# Tuning a minibinder against a DUF4440 protein

The target is a bacterial DUF4440 domain-containing protein.

Target sequence: MDDSETPPATEARLLPVLEALAAREPLFHRPEYGATRADFERMTAPDFWEVGASGRRYGRARVLDVLEERFSRPVAEEWETSGFHCRELAAGTYLLTYTLVLGGRTTRRATVWQRDGEEWQALYHQGTVVQDAAGHTA

Starting binder: MSLADRLYERFKEKLGPPSARDFFQSVLEAPKPISLGDLSYHIDEYFYAFLDDEELREIHDQLMAAKQ

Computed backbone of the complex, before any changes:
Amino acid sequence: MDDSETPPATEARLLPVLEALAAREPLFHRPEYGATRADFERMTAPDFWEVGASGRRYGRARVLDVLEERFSRPVAEEWETSGFHCRELAAGTYLLTYTLVLGGRTTRRATVWQRDGEEWQALYHQGTVVQDAAGHTA
Amino acid sequence: MSLADRLYERFKEKLGPPSARDFFQSVLEAPKPISLGDLSYHIDEYFYAFLDDEELREIHDQLMAAKQ
Repeated sequence: MDDSETPPATEARLLPVLEALAAREPLFHRPEYGATRADFERMTAPDFWEVGASGRRYGRARVLDVLEERFSRPVAEEWETSGFHCRELAAGTYLLTYTLVLGGRTTRRATVWQRDGEEWQALYHQGTVVQDAAGHTA
Repeated sequence: MSLADRLYERFKEKLGPPSARDFFQSVLEAPKPISLGDLSYHIDEYFYAFLDDEELREIHDQLMAAKQ
């Protein structure tokens, strides 16, 4: 039995924004949009921060340091995204939500994105771990 | 057993994939030490995030002691 609530549909006018933002997710795992510290600086607002799966908080400087180190040595990874939804919070500011499977772990992710001309900056990111539940078919 | 192996075997139910062993080995081999915060962020991003603060600090302390 699938007991999960269905995510809301994205408004038709937001589908181009959804497409652009979904191409950038999972955040920091898309080398075509960023692989250097300078790239990640362009992708994040000066006051960007995030909450990790553990509930720990990470400021921009910490995130940039880790990402720079990550791309200095290869780490093999496989991920899959699904269930994207995009909502406009204010002119040029959007909430993007989706499901991420990475390393056999399922999380629900939220990123607040702000348009900056032709570019995009993340303002905030959070992941919540999906625990195993009786959501499978009955 | 290497330190990376021992740490992985001890915490594997909270870390998950065996690639955590490879990550610990890479930390030991890197020229720069990893900070506690950077270790925490990497585990949150790539592995099961079930370690509490005491466990995370213990792993960090052992990795740093072994790099000396």

All the structures and effects described here are model predictions, untested by experiment.

## 1. Y46E

The starting binder serves as the template, the design to beat. Its Y46 rests against target H29, R70 and E77, hydrogen-bonding to the latter two. What happens with glutamate there?

Prediction: Binding is expected to stay about the same, and the template is kept. E46 only grazes target R70, but the binder shifts, bringing its H42 onto target V66 and its Y48 to target T107 and R109. These gains may offset the losses.

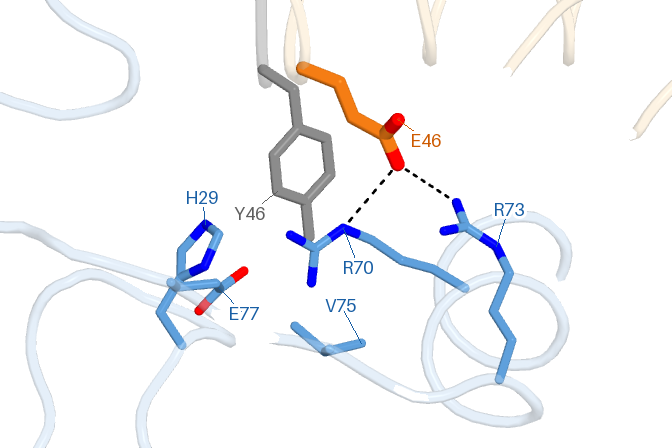
Y46E, with the old side chain in gray, the new one in orange, and target H29, R70, R73, V75 and E77 in blue. These views use one predicted model apiece and draw its polar contacts as dashes; the discussion ignores those that don't recur across predictions.

## 2. D52Q

Binder D52 lies in a loop, just within reach of target R56. How does a neutral glutamine compare?

Prediction: The complex is predicted to be about as stable, so D52 stays. Although the binder shifts, Q52 also makes little contact with target R56, suggesting that this position contributes little.

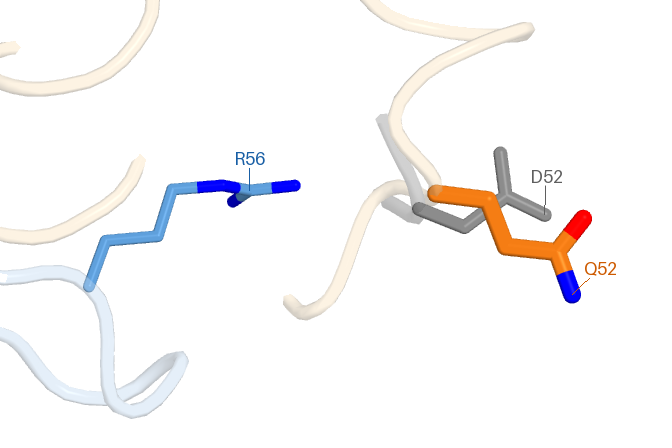
D52Q beside target R56.

## 3. F50N

In the same binder loop, F50 has no lasting contact with the target. What does a small, polar asparagine do?

Prediction: F50N is predicted to stabilize the complex, and this variant becomes the template. N50 settles against target S54. As the binder repositions, its D44 gains a backbone hydrogen bond with target A53, and its K14 backbone bonds to target R105. A compact amide probably suits this polar spot better than a bulky ring.

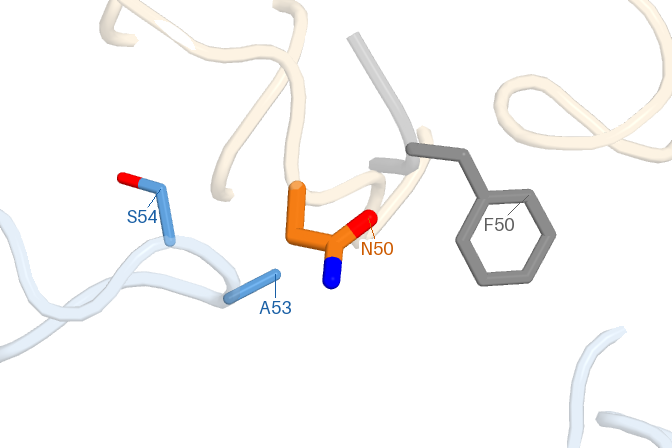
F50N with target A53 and S54.

## 4. N50Y

Binder N50 now touches target S54. How does tyrosine, both aromatic and polar, fare in its place?

Prediction: This variant is expected to be a weaker binder, so N50 remains. Y50 still meets target S54, but binder D44 loses its hydrogen bonds to target A53. Together with the phenylalanine result, this suggests that a large ring hinders the seating of nearby residues.

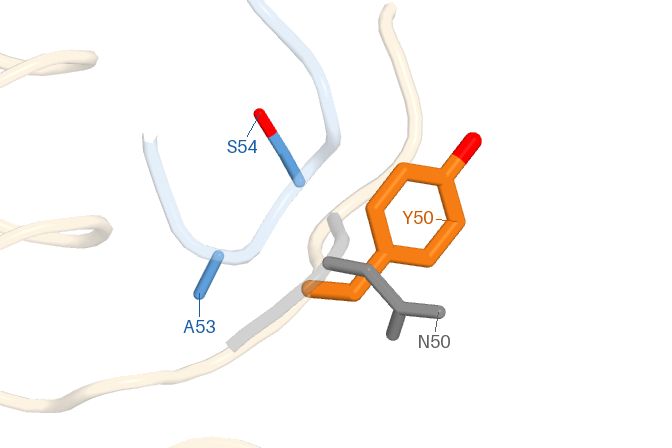
N50Y with target A53 and S54.

## 5. Y41Q

Y41, in the binder's third helix, hydrogen-bonds to target E50 and nestles among target Y58, V63 and V66. What follows from a change to glutamine?

Prediction: The change is predicted to destabilize the complex greatly and is dropped. The variant cannot be placed reliably on the target, so its contacts are unknown. Glutamine probably cannot fill the largely hydrophobic space that the ring occupies.

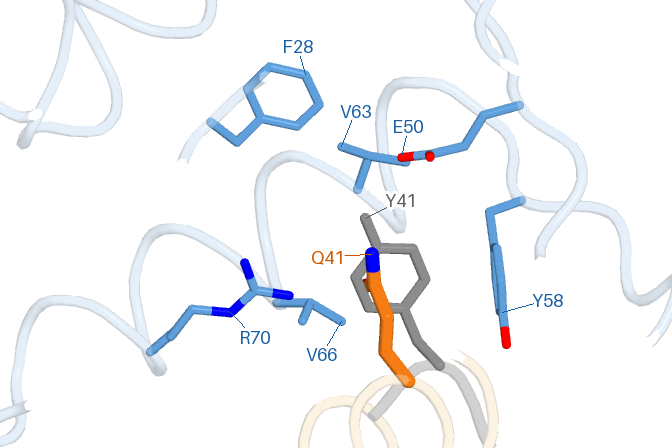
Y41Q amid target F28, E50, Y58, V63, V66 and R70.

## 6. D44Q

Binder D44 sits against target G52, hydrogen-bonds to target A53, S54 and Y58, and forms a salt bridge with target R56. What is the effect of a longer, uncharged glutamine?

Prediction: A much weaker binder is expected, and the template keeps D44. Q44 contacts only target R56, and the binder moves, breaking the salt bridge between its D38 and target R62. This target loop seems to need aspartate's short reach, its charge, or both.

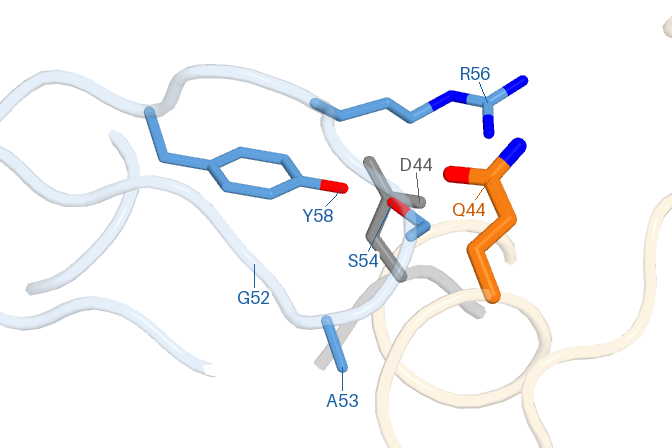
D44Q with target G52, A53, S54, R56 and Y58.

## 7. L51E

Binder loop residue L51 hydrogen-bonds to target R56 through its backbone. What if its side chain becomes acidic?

Prediction: L51E is predicted to destabilize the complex severely and is set aside. No dependable bound arrangement emerges, so contacts cannot explain the result. One possibility is that leucine helps hold the binder's own loop in shape.

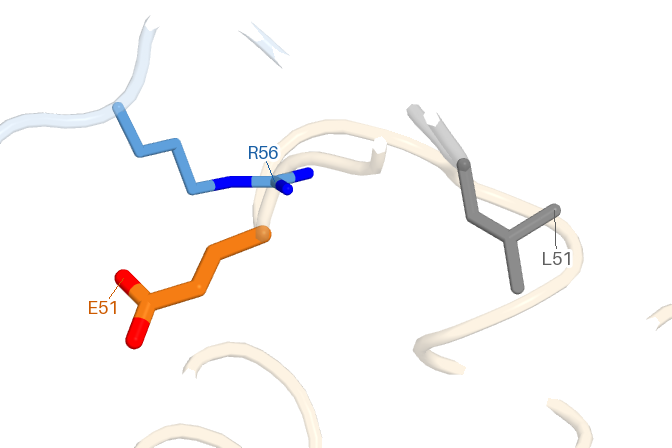
The L51E variant laid onto the template's pose, with target R56.

## 8. S35N

S35, in a binder loop, brushes target R62. How does the somewhat longer asparagine perform?

Prediction: The variant is expected to bind more weakly, and S35 is retained. N35 makes a hydrogen bond to target R62, but binder D44 loses its salt bridge with target R56 and its backbone bond with target A53. The local gain may come at the expense of fit elsewhere.

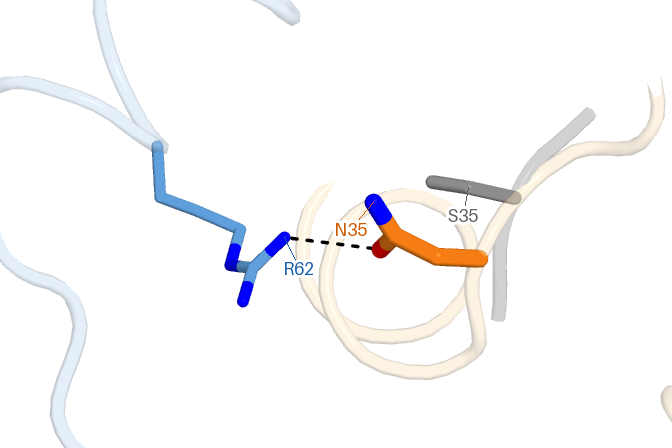
S35N beside target R62.

## 9. L51I

Binder L51 still offers its backbone to target R56. What happens with isoleucine, an isomer that branches nearer the main chain?

Prediction: Predicted stability hardly changes, and the template stands. I51 preserves the backbone bond, while binder S40 gains a hydrogen bond to target R56. Compared with glutamate, this suggests that hydrophobic character matters more here than exact shape.

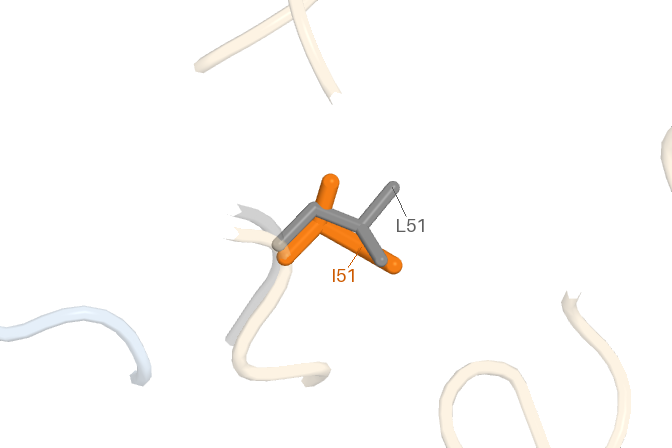
L51I, with no target residue close enough to be drawn.

## 10. Y48D

Binder Y48 extends from a loop across target A53, T107, R109, G127 and V129, and its backbone bonds to target R105. With arginines nearby, how does aspartate do?

Prediction: Y48D is predicted to destabilize the complex and is not kept. D48 makes only glancing contact with target R105. The cost could come from losing the ring or from introducing a charge that finds no firm partner; this variant alone cannot separate the two.

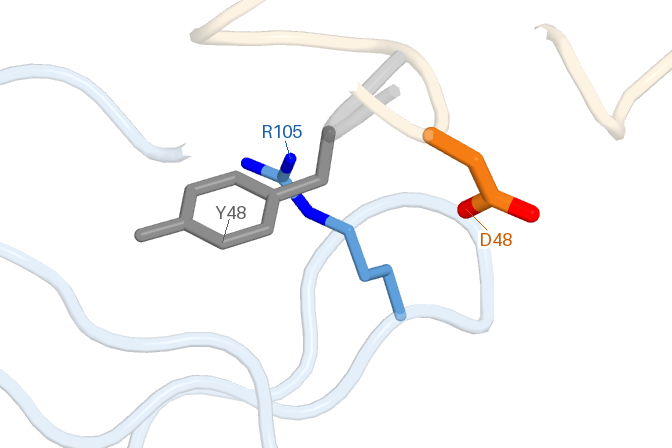
Y48D near target R105, with the old binder laid onto the new pose.

## 11. L15F

L15, in the binder's first helix, has marginal contact with target R105. What does a larger phenylalanine bring?

Prediction: Weaker binding is expected, so L15 stays. F15 finds no consistent partner on the target, and binder F47 loses its backbone bond to target R105. The extra bulk may disturb the binder's own packing.

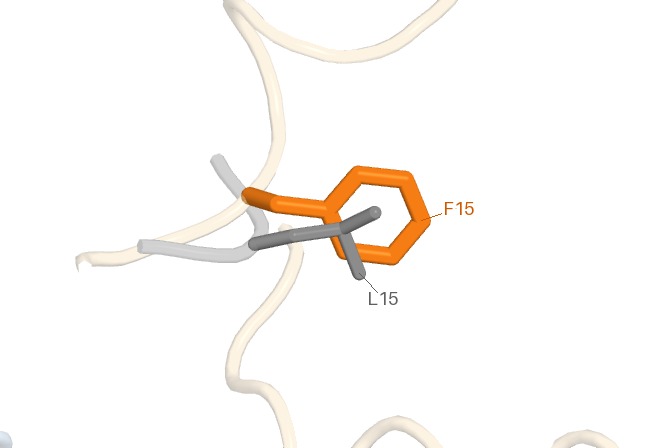
L15F, with no target residue near enough to appear.

## 12. E45R

E45, on the binder's third helix, hydrogen-bonds to the backbone of target G52 and lies near target E50. What happens when arginine reverses its charge?

Prediction: E45R is predicted to stabilize the complex greatly, making this variant the template. R45 forms a salt bridge with target E50, lies against target F28 and hydrogen-bonds to the backbone of target L27. Turning repulsion into attraction is the likely reason, and it apparently outweighs the nearby positive charge of target R109.

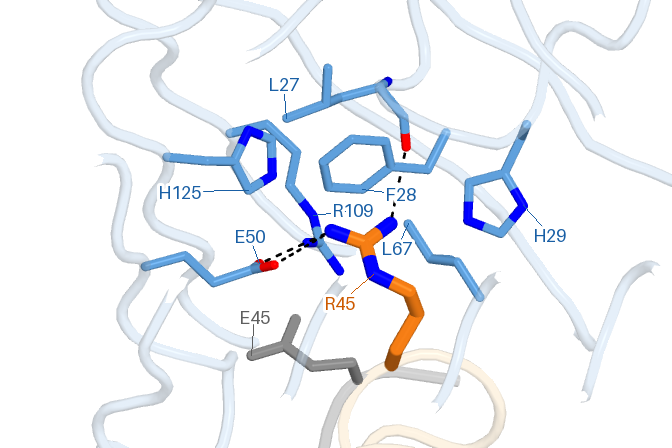
E45R among target residues including L27, F28, E50 and R109.

## 13. P17E

Binder loop residue P17 scarcely reaches target G103. How does glutamate behave here?

Prediction: This variant is expected to be a far weaker binder, and proline is kept. E17 is just as peripheral, while binder K14 loses its backbone bond to target R105 and binder Y48 leaves target A53. These losses hardly explain so large an effect; proline's rigidity may organize the loop.

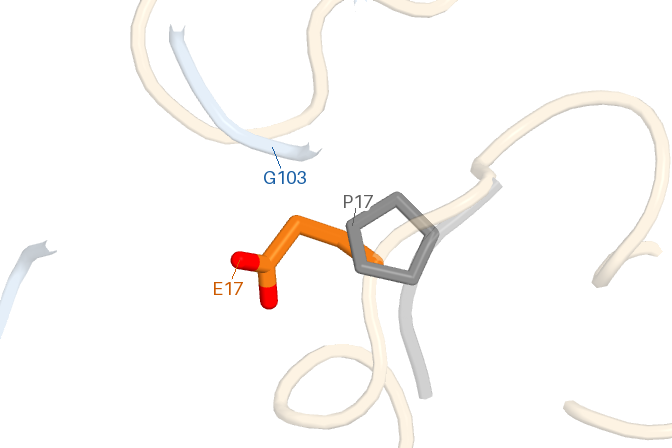
P17E near target G103.

## 14. Y41Q

With R45 in the template, binder Y41 touches target Y58, R62, V63 and V66 and still bonds to target E50. How does glutamine fare in this setting?

Prediction: Again the change is predicted to destabilize the complex sharply, so Y41 stays. Q41 reaches target Y58, R62 and V66 but loses E50 and V63, and binder S40 no longer hydrogen-bonds to target Y58. The new arginine apparently cannot make up for the missing tyrosine.

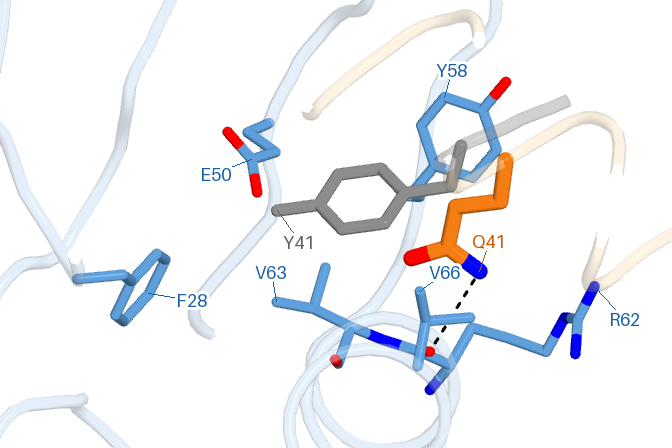
Y41Q with target F28, E50, Y58, R62, V63 and V66.

## 15. R45Q

Binder R45 engages target L27, F28 and E50 while sitting close to target R109. What does a neutral glutamine do between these opposite charges?

Prediction: A weaker binder is expected, and the template retains R45. Q45 hydrogen-bonds to target E50 and the target V51 backbone, and touches target G52 and Y58. These contacts seem to be worth less than arginine's salt bridge and longer reach.

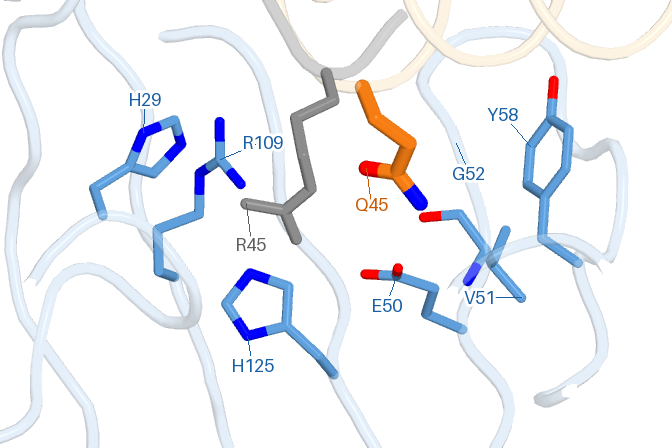
R45Q with target residues including E50, V51, G52, Y58 and R109.

## 16. Y46F

Binder Y46 now leans on target H29 and R70, without the hydrogen bonds it had at the start. What comes of removing its hydroxyl?

Prediction: The variant is expected to be a stronger binder and becomes the template. F46 keeps both contacts and adds target L67 and F71. Without a hydroxyl to satisfy, the ring can probably settle further into this hydrophobic patch.

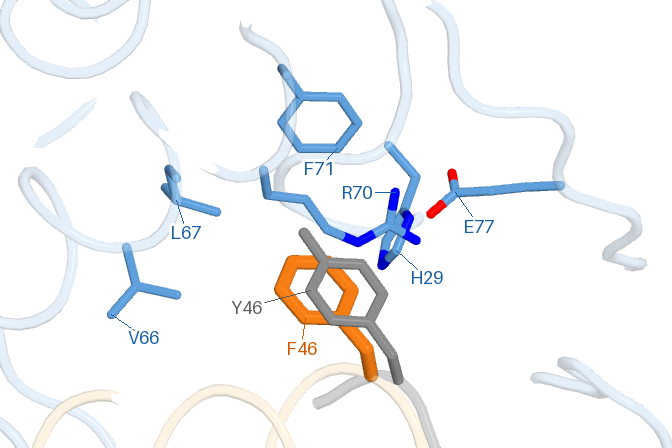
Y46F with target H29, V66, L67, R70, F71 and E77.

## 17. Y48A

Binder Y48 covers target G52, A53, T107, R109, G127 and V129, and hydrogen-bonds to the backbones of target V51 and G127. What happens when it is trimmed to alanine?

Prediction: The change is predicted to leave stability about the same, and the template keeps Y48. A48 rests against target R105, while binder E13 gains a backbone bond to that arginine and binder R45 meets target H29. The ring appears dispensable despite its broad footprint, so the earlier aspartate penalty probably reflects aspartate itself.

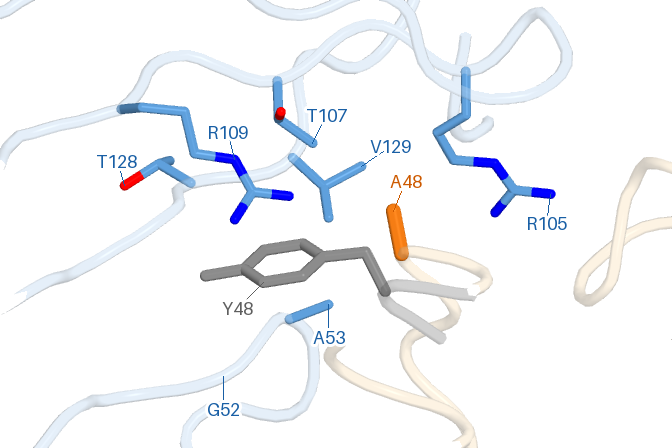
Y48A with target residues including A53, R105, T107, R109 and V129.

## 18. Y41I

Binder Y41 remains bonded to target E50 and surrounded by target Y58, R62, V63 and V66. How does a hydrophobic isoleucine compare?

Prediction: Y41I is predicted to destabilize the complex greatly and is not adopted. Like glutamine, I41 touches target Y58, R62 and V66 but misses E50 and V63, and binder S40 loses its hydrogen bonds to target Y58. Hydrophobicity alone seems insufficient without tyrosine's length, ring or hydroxyl.

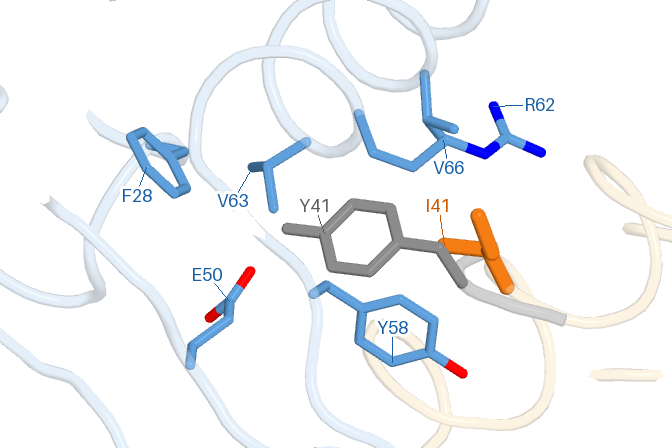
Y41I with target F28, E50, Y58, R62, V63 and V66.

## What this target wants from a binder

The best design overall is variant 16, which carries E45R, Y46F and F50N and is expected to be a far stronger binder than the start.

Final binder: MSLADRLYERFKEKLGPPSARDFFQSVLEAPKPISLGDLSYHIDRFFYANLDDEELREIHDQLMAAKQ

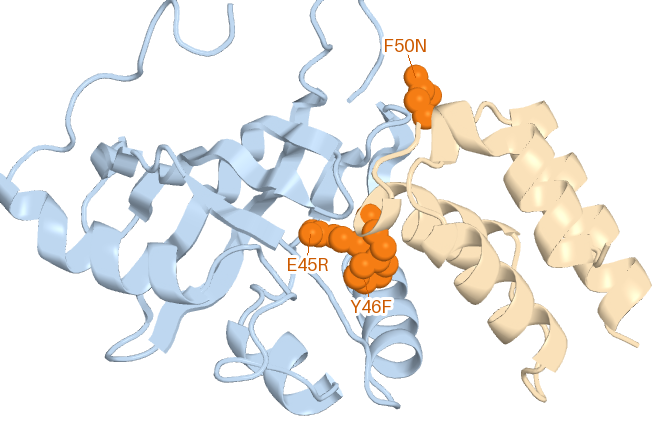
The whole final complex, with the target in pale blue, the binder in pale orange and the side chains changed by E45R, Y46F and F50N as orange spheres.

The predictions favor an interface carried by the binder's third helix. Position 41 calls for tyrosine, which spans target Y58, V63 and V66 and bonds to target E50. Position 44 calls for aspartate, which fits the target loop at A53 and S54 and pairs with target R56. Arginine is preferred at 45, opposite target E50, and phenylalanine at 46, against target L67 and F71.

Around this core, the predictions favor a small polar residue at binder position 50, leucine or isoleucine at 51, and proline at 17; the last two positions may matter mainly for the binder's shape. There is more freedom at 52, which accepts glutamine, and at 48, which accepts alanine.

On the binder, the predictions disfavor acidic side chains at 17, 45, 48 and 51, aromatic rings at 15 and 50, asparagine at 35, and glutamine at 44 or 45. Shorter replacements for Y41, whether polar or hydrophobic, are among the changes with the largest predicted cost.